Target: Nucleotidyltransferase domain-containing protein, from Bacteria: MHGLTKRDMEYILEAVKKHPEIKEVILYGSRAMGNHKKGSDVDLALVGEEVTQKVLRKVYDDLNEELPLPYFFDVLIYHEITNQELKKHIDNLGKSIYKA
Starting binder, a nanobody and the first reference: QVQLVQSGGGLVQAGGSLRLSCAASVRTVSLGRAGWYRQAPGKQRELVADITYKGKTRYADSGKGRFTISRDNAKNTVYLQMNRLKPEDTAVYYCHAHIFGDILLDAWGQGTQVTVSS

Predicted starting complex, target first:
């Protein structure tokens, strides 16, 4: 599933579910498009109007440092996106992997 | 405004070594994930190596076994040690980092030319 195992998904959801502010998580980038190479980032957008930079930092640290995940994660807050091409990519090609 | 300031690089003969450095311009931020990319003339920018805050690393195949990424978190600095350099390593090398201040930012260094002569 996008180069992620079921166990990987369980860890990702563990990090996300700690924060009720997060209402949805969208996978984007090459893994969402199905053209990822070995070692590609896992790119996640956090959706929720109450998601803060503090929540972002905690999820970022869990995924990149604390949980036993072998990937490099890029994490952003959906409603803070200013780059319109990135927003279009997420909207059109992103895959929802979690909805609260 | 936070900048990533690069140092190192230059001209070296094949088989030689260089060490690149990349540091945040201010103390009020911390570097999260950081790495090195390179771009040769007429080619796309490509990953060379990445490192997370606690030292998880990733290396591109082109430099694997010859290049070592490291960091000194007290100095907000990331290093790339390049050994056994080859002419095909000739490129402009850019550092990249996630910067944690009031908001998360992506930042790029100014670029450093590395030229490896045969």

Every structure and every effect described here is computed by a structure prediction model, and no experiment has confirmed any of it. Residues are numbered sequentially along each chain as shown.

### Variant 1: p.Phe100Pro

I need a binder at least as good as the reference. Does the p.Phe100Pro variant, with its mutation in the binder's CDR3, clear that bar?

Result: No, it falls short; binding is predicted to be worse, and the reference stays as it is. In the reference, binder Phe100 lies against target Arg57 and Tyr60. Pro100 keeps only a marginal contact with Arg57. Elsewhere, the backbone hydrogen bonds from binder Arg33 to Tyr60 and from binder Leu104 to Gln53 disappear, while binder Lys56 gains contact with Pro70. A likely reason is that proline's small, non-aromatic ring covers less of the target than phenylalanine does.

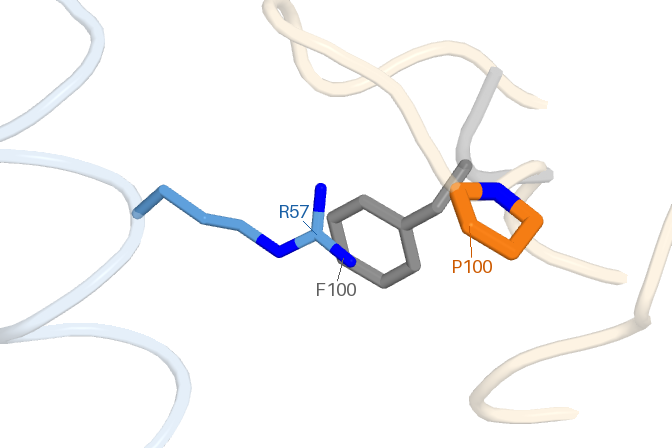
Close-up of p.Phe100Pro with the old binder laid onto the new pose: old side chain gray, new one orange, target Arg57 blue. Here and below, any dashes link polar atoms that lie close in one sampled model; the text follows the consensus of the predictions, so the two can differ.

### Variant 2: p.Thr52Tyr

Does p.Thr52Tyr, a mutation in the binder's CDR2, leave binding intact?

Result: No, it impairs binding, and the predicted loss is large. The reference is unchanged. Binder Thr52 makes a hydrogen bond to target Glu65 and also touches Phe72. With tyrosine in its place, the model gives no pose reliable enough to read new contacts from, so the fate of those two interactions is uncertain. The probable problem is size: tyrosine is far bulkier than threonine, and the site beside Glu65 and Phe72 already suits a small side chain.

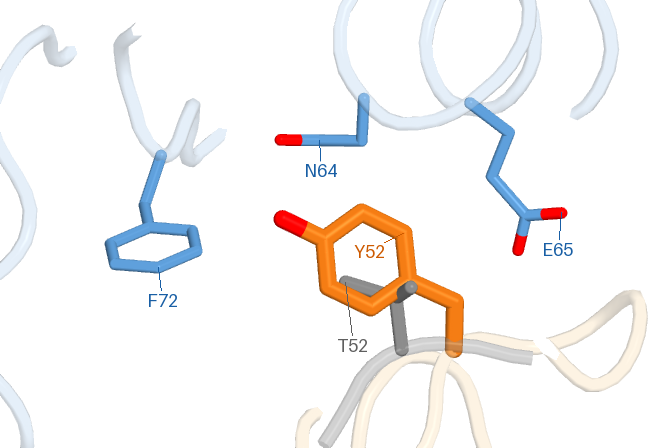
Close-up of p.Thr52Tyr, with target residues Asn64, Glu65 and Phe72.

### Variant 3: p.Arg33Leu

What's the predicted binding outcome of p.Arg33Leu, a mutation in the binder's CDR1?

Result: A reduction, and a large one; the reference is kept. Binder Arg33 is among the busiest residues in the interface. Its side chain forms a salt bridge with target Asp41, hydrogen-bonds to the backbone of Phe73 and rests against Phe72, while its own backbone hydrogen-bonds to Tyr60. The leucine variant has no pose the model is sure of. Leucine is uncharged and cannot hydrogen-bond through its side chain, so it cannot replace the salt bridge to Asp41, which plausibly accounts for much of the loss.

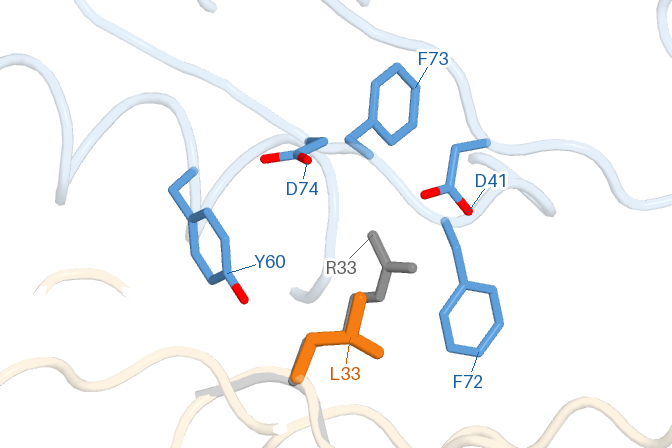
Close-up of p.Arg33Leu, the variant laid onto the earlier design's pose, with target residues Asp41, Tyr60, Phe72, Phe73 and Asp74.

### Variant 4: p.Thr52His

Categorise p.Thr52His, a mutation in the binder's CDR2: affinity-enhancing, affinity-reducing, or affinity-neutral?

Result: Affinity-reducing, by a large predicted margin, so the reference stands. The residue replaced is the threonine that hydrogen-bonds to target Glu65 and sits against Phe72. Histidine is polar and could in principle hydrogen-bond too, yet the model cannot settle on a dependable pose for it. Since tyrosine and histidine both fare badly here, and both are larger than threonine, bulk is a reasonable suspect. Polarity alone does not appear to be enough.

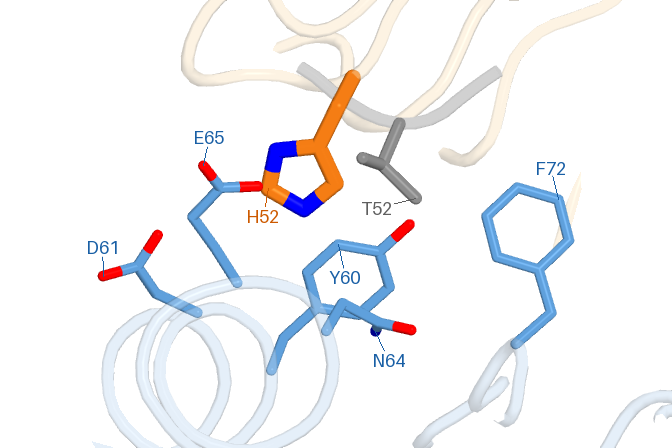
Close-up of p.Thr52His, with target residues Tyr60, Asp61, Asn64, Glu65 and Phe72.

### Variant 5: p.His98Arg

Classify the p.His98Arg variant, mutated in the binder's CDR3, as affinity-enhancing, affinity-reducing, or neutral toward the target.

Result: Affinity-reducing; the model expects far weaker binding, and the reference does not change. Binder His98 both hydrogen-bonds to target Tyr60 and lies against it. For Arg98 there is no trustworthy pose, so its new contacts cannot be described. One plausible reading is that arginine, longer and more strongly charged, does not fit where the compact aromatic ring of histidine meets Tyr60. The target has acidic residues nearby, but an added positive charge brings no predicted benefit at this position.

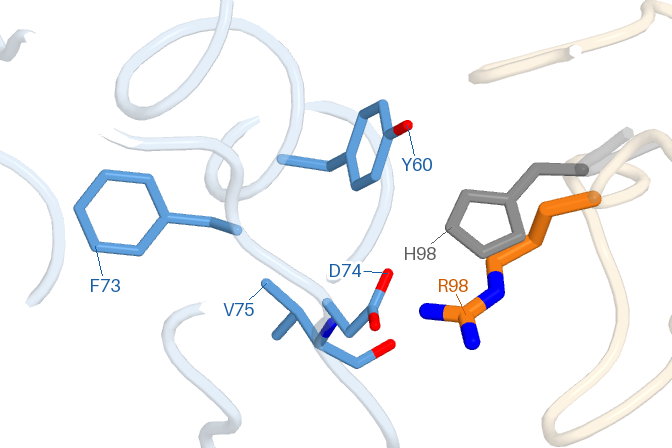
Close-up of p.His98Arg, with target residues Tyr60, Phe73, Asp74 and Val75.

### Variant 6: p.Phe100Arg

I need a binder at least as good as the reference. Does the p.Phe100Arg variant, mutated in the binder's CDR3, clear that bar?

Result: Yes, it matches it: predicted binding is about the same. With no gain to carry forward, the reference keeps Phe100. The contacts of Phe100 with target Arg57 and Tyr60 vanish, and Arg100 makes no lasting contact of its own. Binder His98 also loses its interactions with Tyr60, and Arg33 its backbone hydrogen bond there. Against that, binder Gly101 gains a backbone hydrogen bond to Arg57, Ile103 reaches Leu56 and Lys56 reaches Pro70. These gains may offset the losses, though the contacts alone do not prove it.

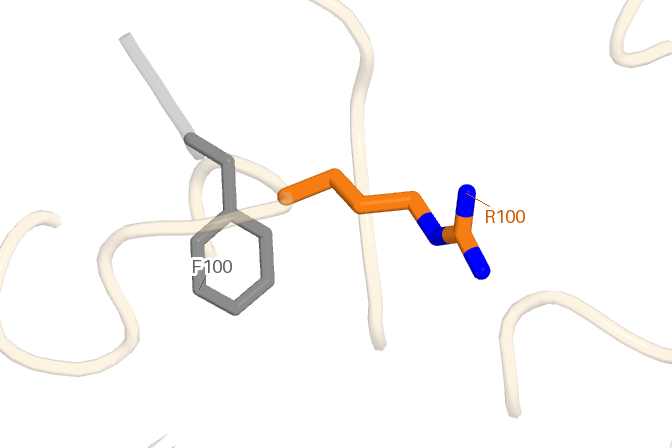
Close-up of p.Phe100Arg with the old binder laid onto the new pose; no target residue is close enough to be drawn.

### Variant 7: p.Arg58Met

Does p.Arg58Met, a mutation in the binder's CDR2, leave binding intact?

Result: No, it impairs binding, with a large predicted drop. The reference retains Arg58. That arginine forms a salt bridge with target Asp41, hydrogen-bonds to the backbone of Gly39 and touches Phe72. The methionine variant yields no confident placement. Methionine is long and flexible, so it might still reach Phe72, but it has no charge to offer Asp41. The missing charge is the likeliest cause of the loss.

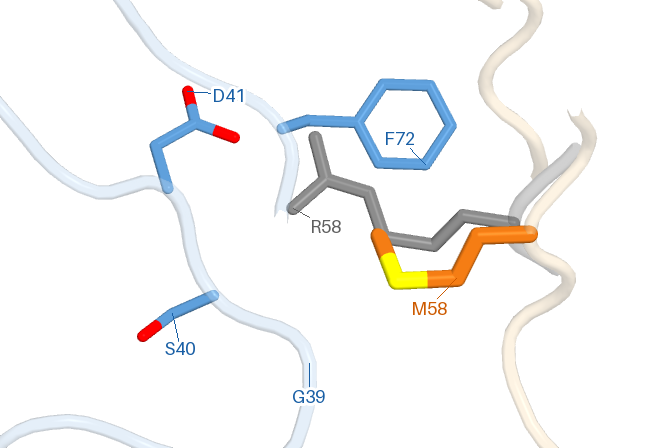
Close-up of p.Arg58Met, with target residues Gly39, Ser40, Asp41 and Phe72.

### Variant 8: p.Arg58Tyr

What's the predicted binding outcome of p.Arg58Tyr, a mutation in the binder's CDR2?

Result: A reduction, again large, and the reference is unaltered. The same three interactions are at stake: the salt bridge with target Asp41, the hydrogen bond to the backbone of Gly39 and the contact with Phe72. No reliable pose emerges for Tyr58. Tyrosine can hydrogen-bond and is aromatic, but it is neutral at ordinary pH. Like methionine, it cannot pair with the negative charge of Asp41, which fits the poor prediction for both.

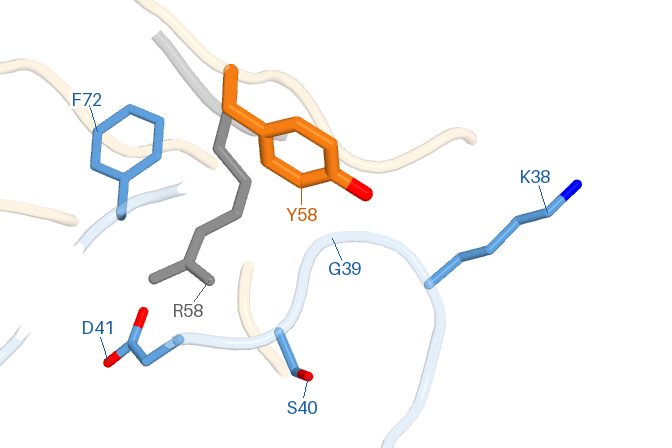
Close-up of p.Arg58Tyr, with target residues Lys38, Gly39, Ser40, Asp41 and Phe72.

### Variant 9: p.Arg33Ile

Categorise p.Arg33Ile, a mutation in the binder's CDR1: affinity-enhancing, affinity-reducing, or affinity-neutral?

Result: Affinity-reducing; binding is predicted to be plainly worse, though the fall is not as steep as with leucine at this position. The reference keeps Arg33, with its salt bridge to target Asp41, its hydrogen bond to the backbone of Phe73 and its contact with Phe72. The model finds no dependable pose for Ile33. Isoleucine, like leucine, is greasy and uncharged, so the lost pairing with Asp41 is a sensible explanation for both. Why isoleucine is the milder of the two cannot be read from the contacts.

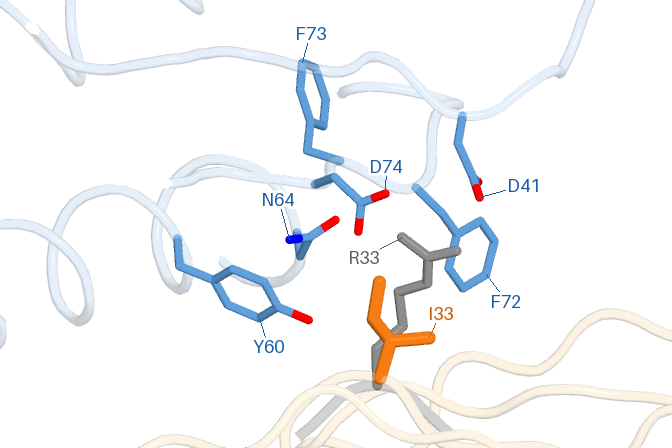
Close-up of p.Arg33Ile, with target residues Asp41, Tyr60, Asn64, Phe72, Phe73 and Asp74.

### Variant 10: p.Ile103Pro

Classify the p.Ile103Pro variant, mutated in the binder's CDR3, as affinity-enhancing, affinity-reducing, or neutral toward the target.

Result: Affinity-enhancing; the model expects better binding, and this variant becomes the new reference. The direct contact hardly changes, since Ile103 and Pro103 both rest against target Gln53. The visible gain is next door, where binder Asp102 now touches Gln53 as well. Proline restricts a backbone more than isoleucine does, so it may steady this stretch of the loop. That is only an inference, and the listed contacts do not fully explain the improvement.

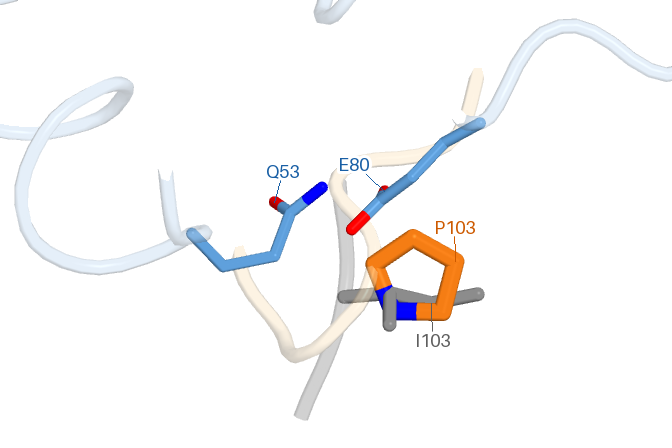
Close-up of p.Ile103Pro, with target residues Gln53 and Glu80.

### Variant 11: p.Tyr53Leu

I need a binder at least as good as the reference, which now carries Pro103. Does the p.Tyr53Leu variant, mutated in the binder's CDR2, clear that bar?

Result: Yes, it matches it, with predicted binding about the same; the reference nevertheless keeps Tyr53. The residue's recorded interaction is a hydrogen bond from its backbone to target Glu65, and Leu53 retains it. The one loss is at a distance, where binder Arg33 no longer lies against Tyr60. Because the backbone rather than the side chain makes the bond to Glu65, it makes sense that exchanging the side chain matters little.

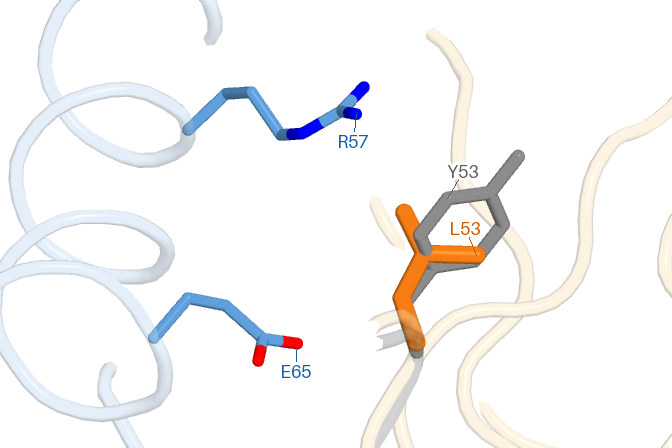
Close-up of p.Tyr53Leu, with target residues Arg57 and Glu65.

### Variant 12: p.Leu104Ile

Does p.Leu104Ile, a mutation in the binder's CDR3, leave binding intact?

Result: No, it impairs binding, which is predicted to be worse, and the reference remains in place. Leu104 nestles against target Leu56 and Tyr60 while its backbone hydrogen-bonds to Gln53. Ile104 keeps the backbone bond but touches Arg57 instead of Leu56 and Tyr60. The two side chains are equally greasy and alike in size, differing in where they branch. The likely cost is therefore the lost contact with two well-matched target side chains, not any change in polarity.

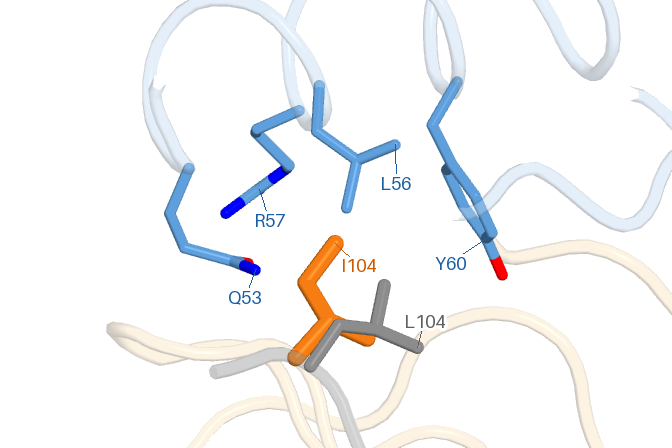
Close-up of p.Leu104Ile, with target residues Gln53, Leu56, Arg57 and Tyr60.

### Variant 13: p.Leu104Phe

What's the predicted binding outcome of p.Leu104Phe, a mutation in the binder's CDR3?

Result: A reduction, and a large one; the reference keeps Leu104. Phe104 holds no stable contact with the target, so the backbone bond to Gln53 and the contacts with Leu56 and Tyr60 all go. The disturbance spreads: binder Arg33 loses its contact with Tyr60 and its hydrogen bond to the backbone of Phe73, and Lys56 loses its hydrogen bond to the backbone of Leu69. Binder His98 gains only a contact with Asp74. Phenylalanine is probably too large for the place leucine fills.

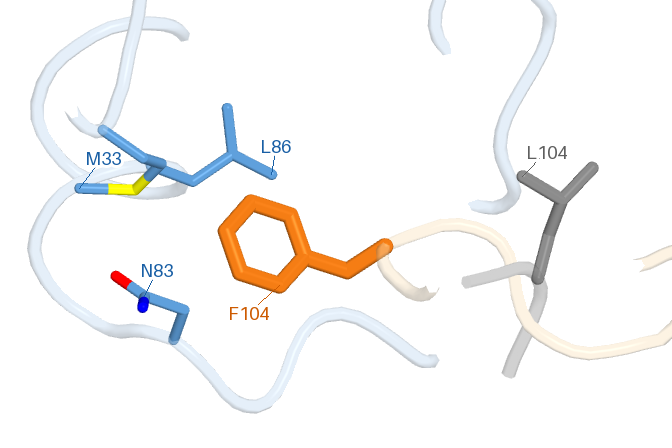
Close-up of p.Leu104Phe with the old binder laid onto the new pose, with target residues Met33, Asn83 and Leu86.

### Variant 14: p.Arg58Lys

Categorise p.Arg58Lys, a mutation in the binder's CDR2: affinity-enhancing, affinity-reducing, or affinity-neutral?

Result: Affinity-neutral; predicted binding is about the same, and the reference keeps arginine. Lys58 reproduces all the interactions of Arg58: the salt bridge with target Asp41, the hydrogen bond to the backbone of Gly39 and the contact with Phe72. Binder Leu47 also gains contact with Gly39, while binder Arg33 loses its own salt bridge with Asp41. Lysine carries the same positive charge as arginine, which would explain why it is tolerated where methionine and tyrosine are not.

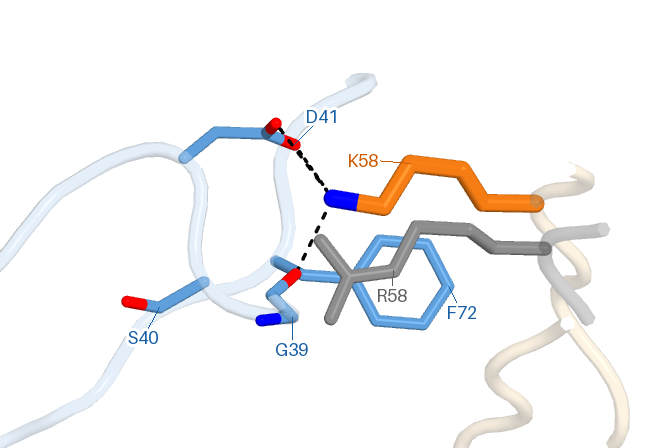
Close-up of p.Arg58Lys, with target residues Gly39, Ser40, Asp41 and Phe72.

### Variant 15: p.Phe100Trp

Classify the p.Phe100Trp variant, mutated in the binder's CDR3, as affinity-enhancing, affinity-reducing, or neutral toward the target.

Result: Affinity-reducing; binding is predicted to be worse, and the reference is unchanged. This runs against a simple count of contacts, because Trp100 still touches target Arg57 and Tyr60 and adds Leu56. The recorded loss is that binder Leu104 no longer reaches Tyr60. Tryptophan is larger than phenylalanine and may crowd its neighbour, but the contacts leave the result only partly explained.

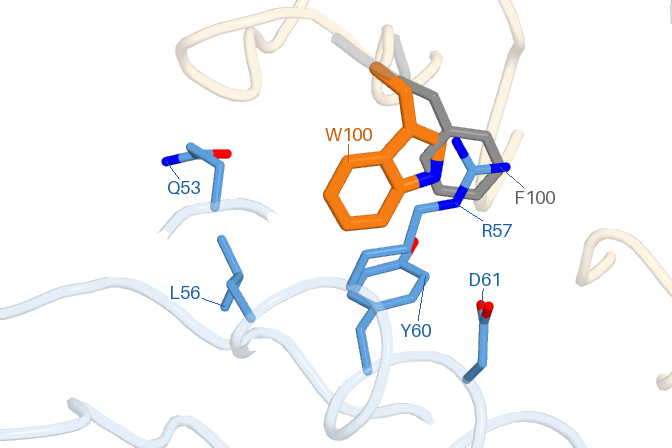
Close-up of p.Phe100Trp, with target residues Gln53, Leu56, Arg57, Tyr60 and Asp61.

### Variant 16: p.Gly32Arg

I need a binder at least as good as the reference. Does the p.Gly32Arg variant, mutated in the binder's CDR1, clear that bar?

Result: Yes, and it surpasses it: predicted binding is better, and this variant becomes the reference. Gly32 has no side chain to offer and makes only slight contact with target Tyr60. Arg32 lies against Tyr60 and forms a salt bridge with Asp61. Nearby, binder Phe100 now touches Asp61, Gly101 gains a backbone hydrogen bond to Arg57, and Lys56 reaches Pro70. The new pairing of opposite charges with Asp61 is the most plausible source of the gain.

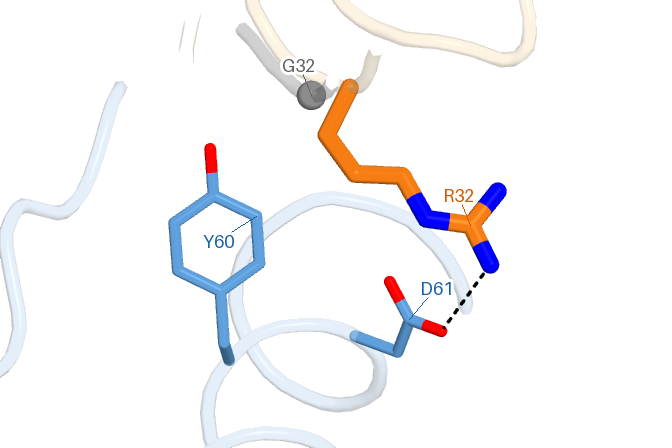
Close-up of p.Gly32Arg, with target residues Tyr60 and Asp61.

### The best design

The best design overall is the starting nanobody with p.Gly32Arg + p.Ile103Pro, predicted to bind far better than the start: QVQLVQSGGGLVQAGGSLRLSCAASVRTVSLRRAGWYRQAPGKQRELVADITYKGKTRYADSGKGRFTISRDNAKNTVYLQMNRLKPEDTAVYYCHAHIFGDPLLDAWGQGTQVTVSS

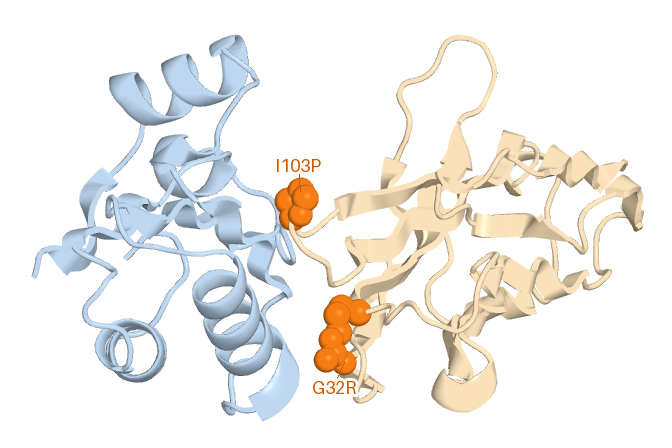
The whole final complex, target pale blue and binder pale orange, with the side chains that differ from the start as orange spheres.

### What this target wants from a binder

The predictions favor positive charge opposite the target's acidic residues. At binder position 58, arginine and lysine serve equally well against Asp41, while uncharged methionine and tyrosine do not. Position 33 also favors arginine over leucine or isoleucine; lysine is untested there. Arginine at position 32 adds a partner for Asp61, though it is tested only with Pro103 already present. Charge is not welcome everywhere, since arginine at position 98 is strongly disfavored where histidine meets Tyr60.

Fit matters as much. Position 52 favors small, polar threonine beside Glu65 and Phe72, and position 104 favors leucine against Leu56 and Tyr60, with even isoleucine costing something. Larger aromatic side chains are best avoided at both.

Position 103 favors proline over isoleucine, for reasons the contacts only hint at. Position 53 tolerates tyrosine or leucine, as its backbone does the bonding. Position 100 gives no simple rule: phenylalanine and arginine are predicted to be equivalent, while proline and tryptophan are worse.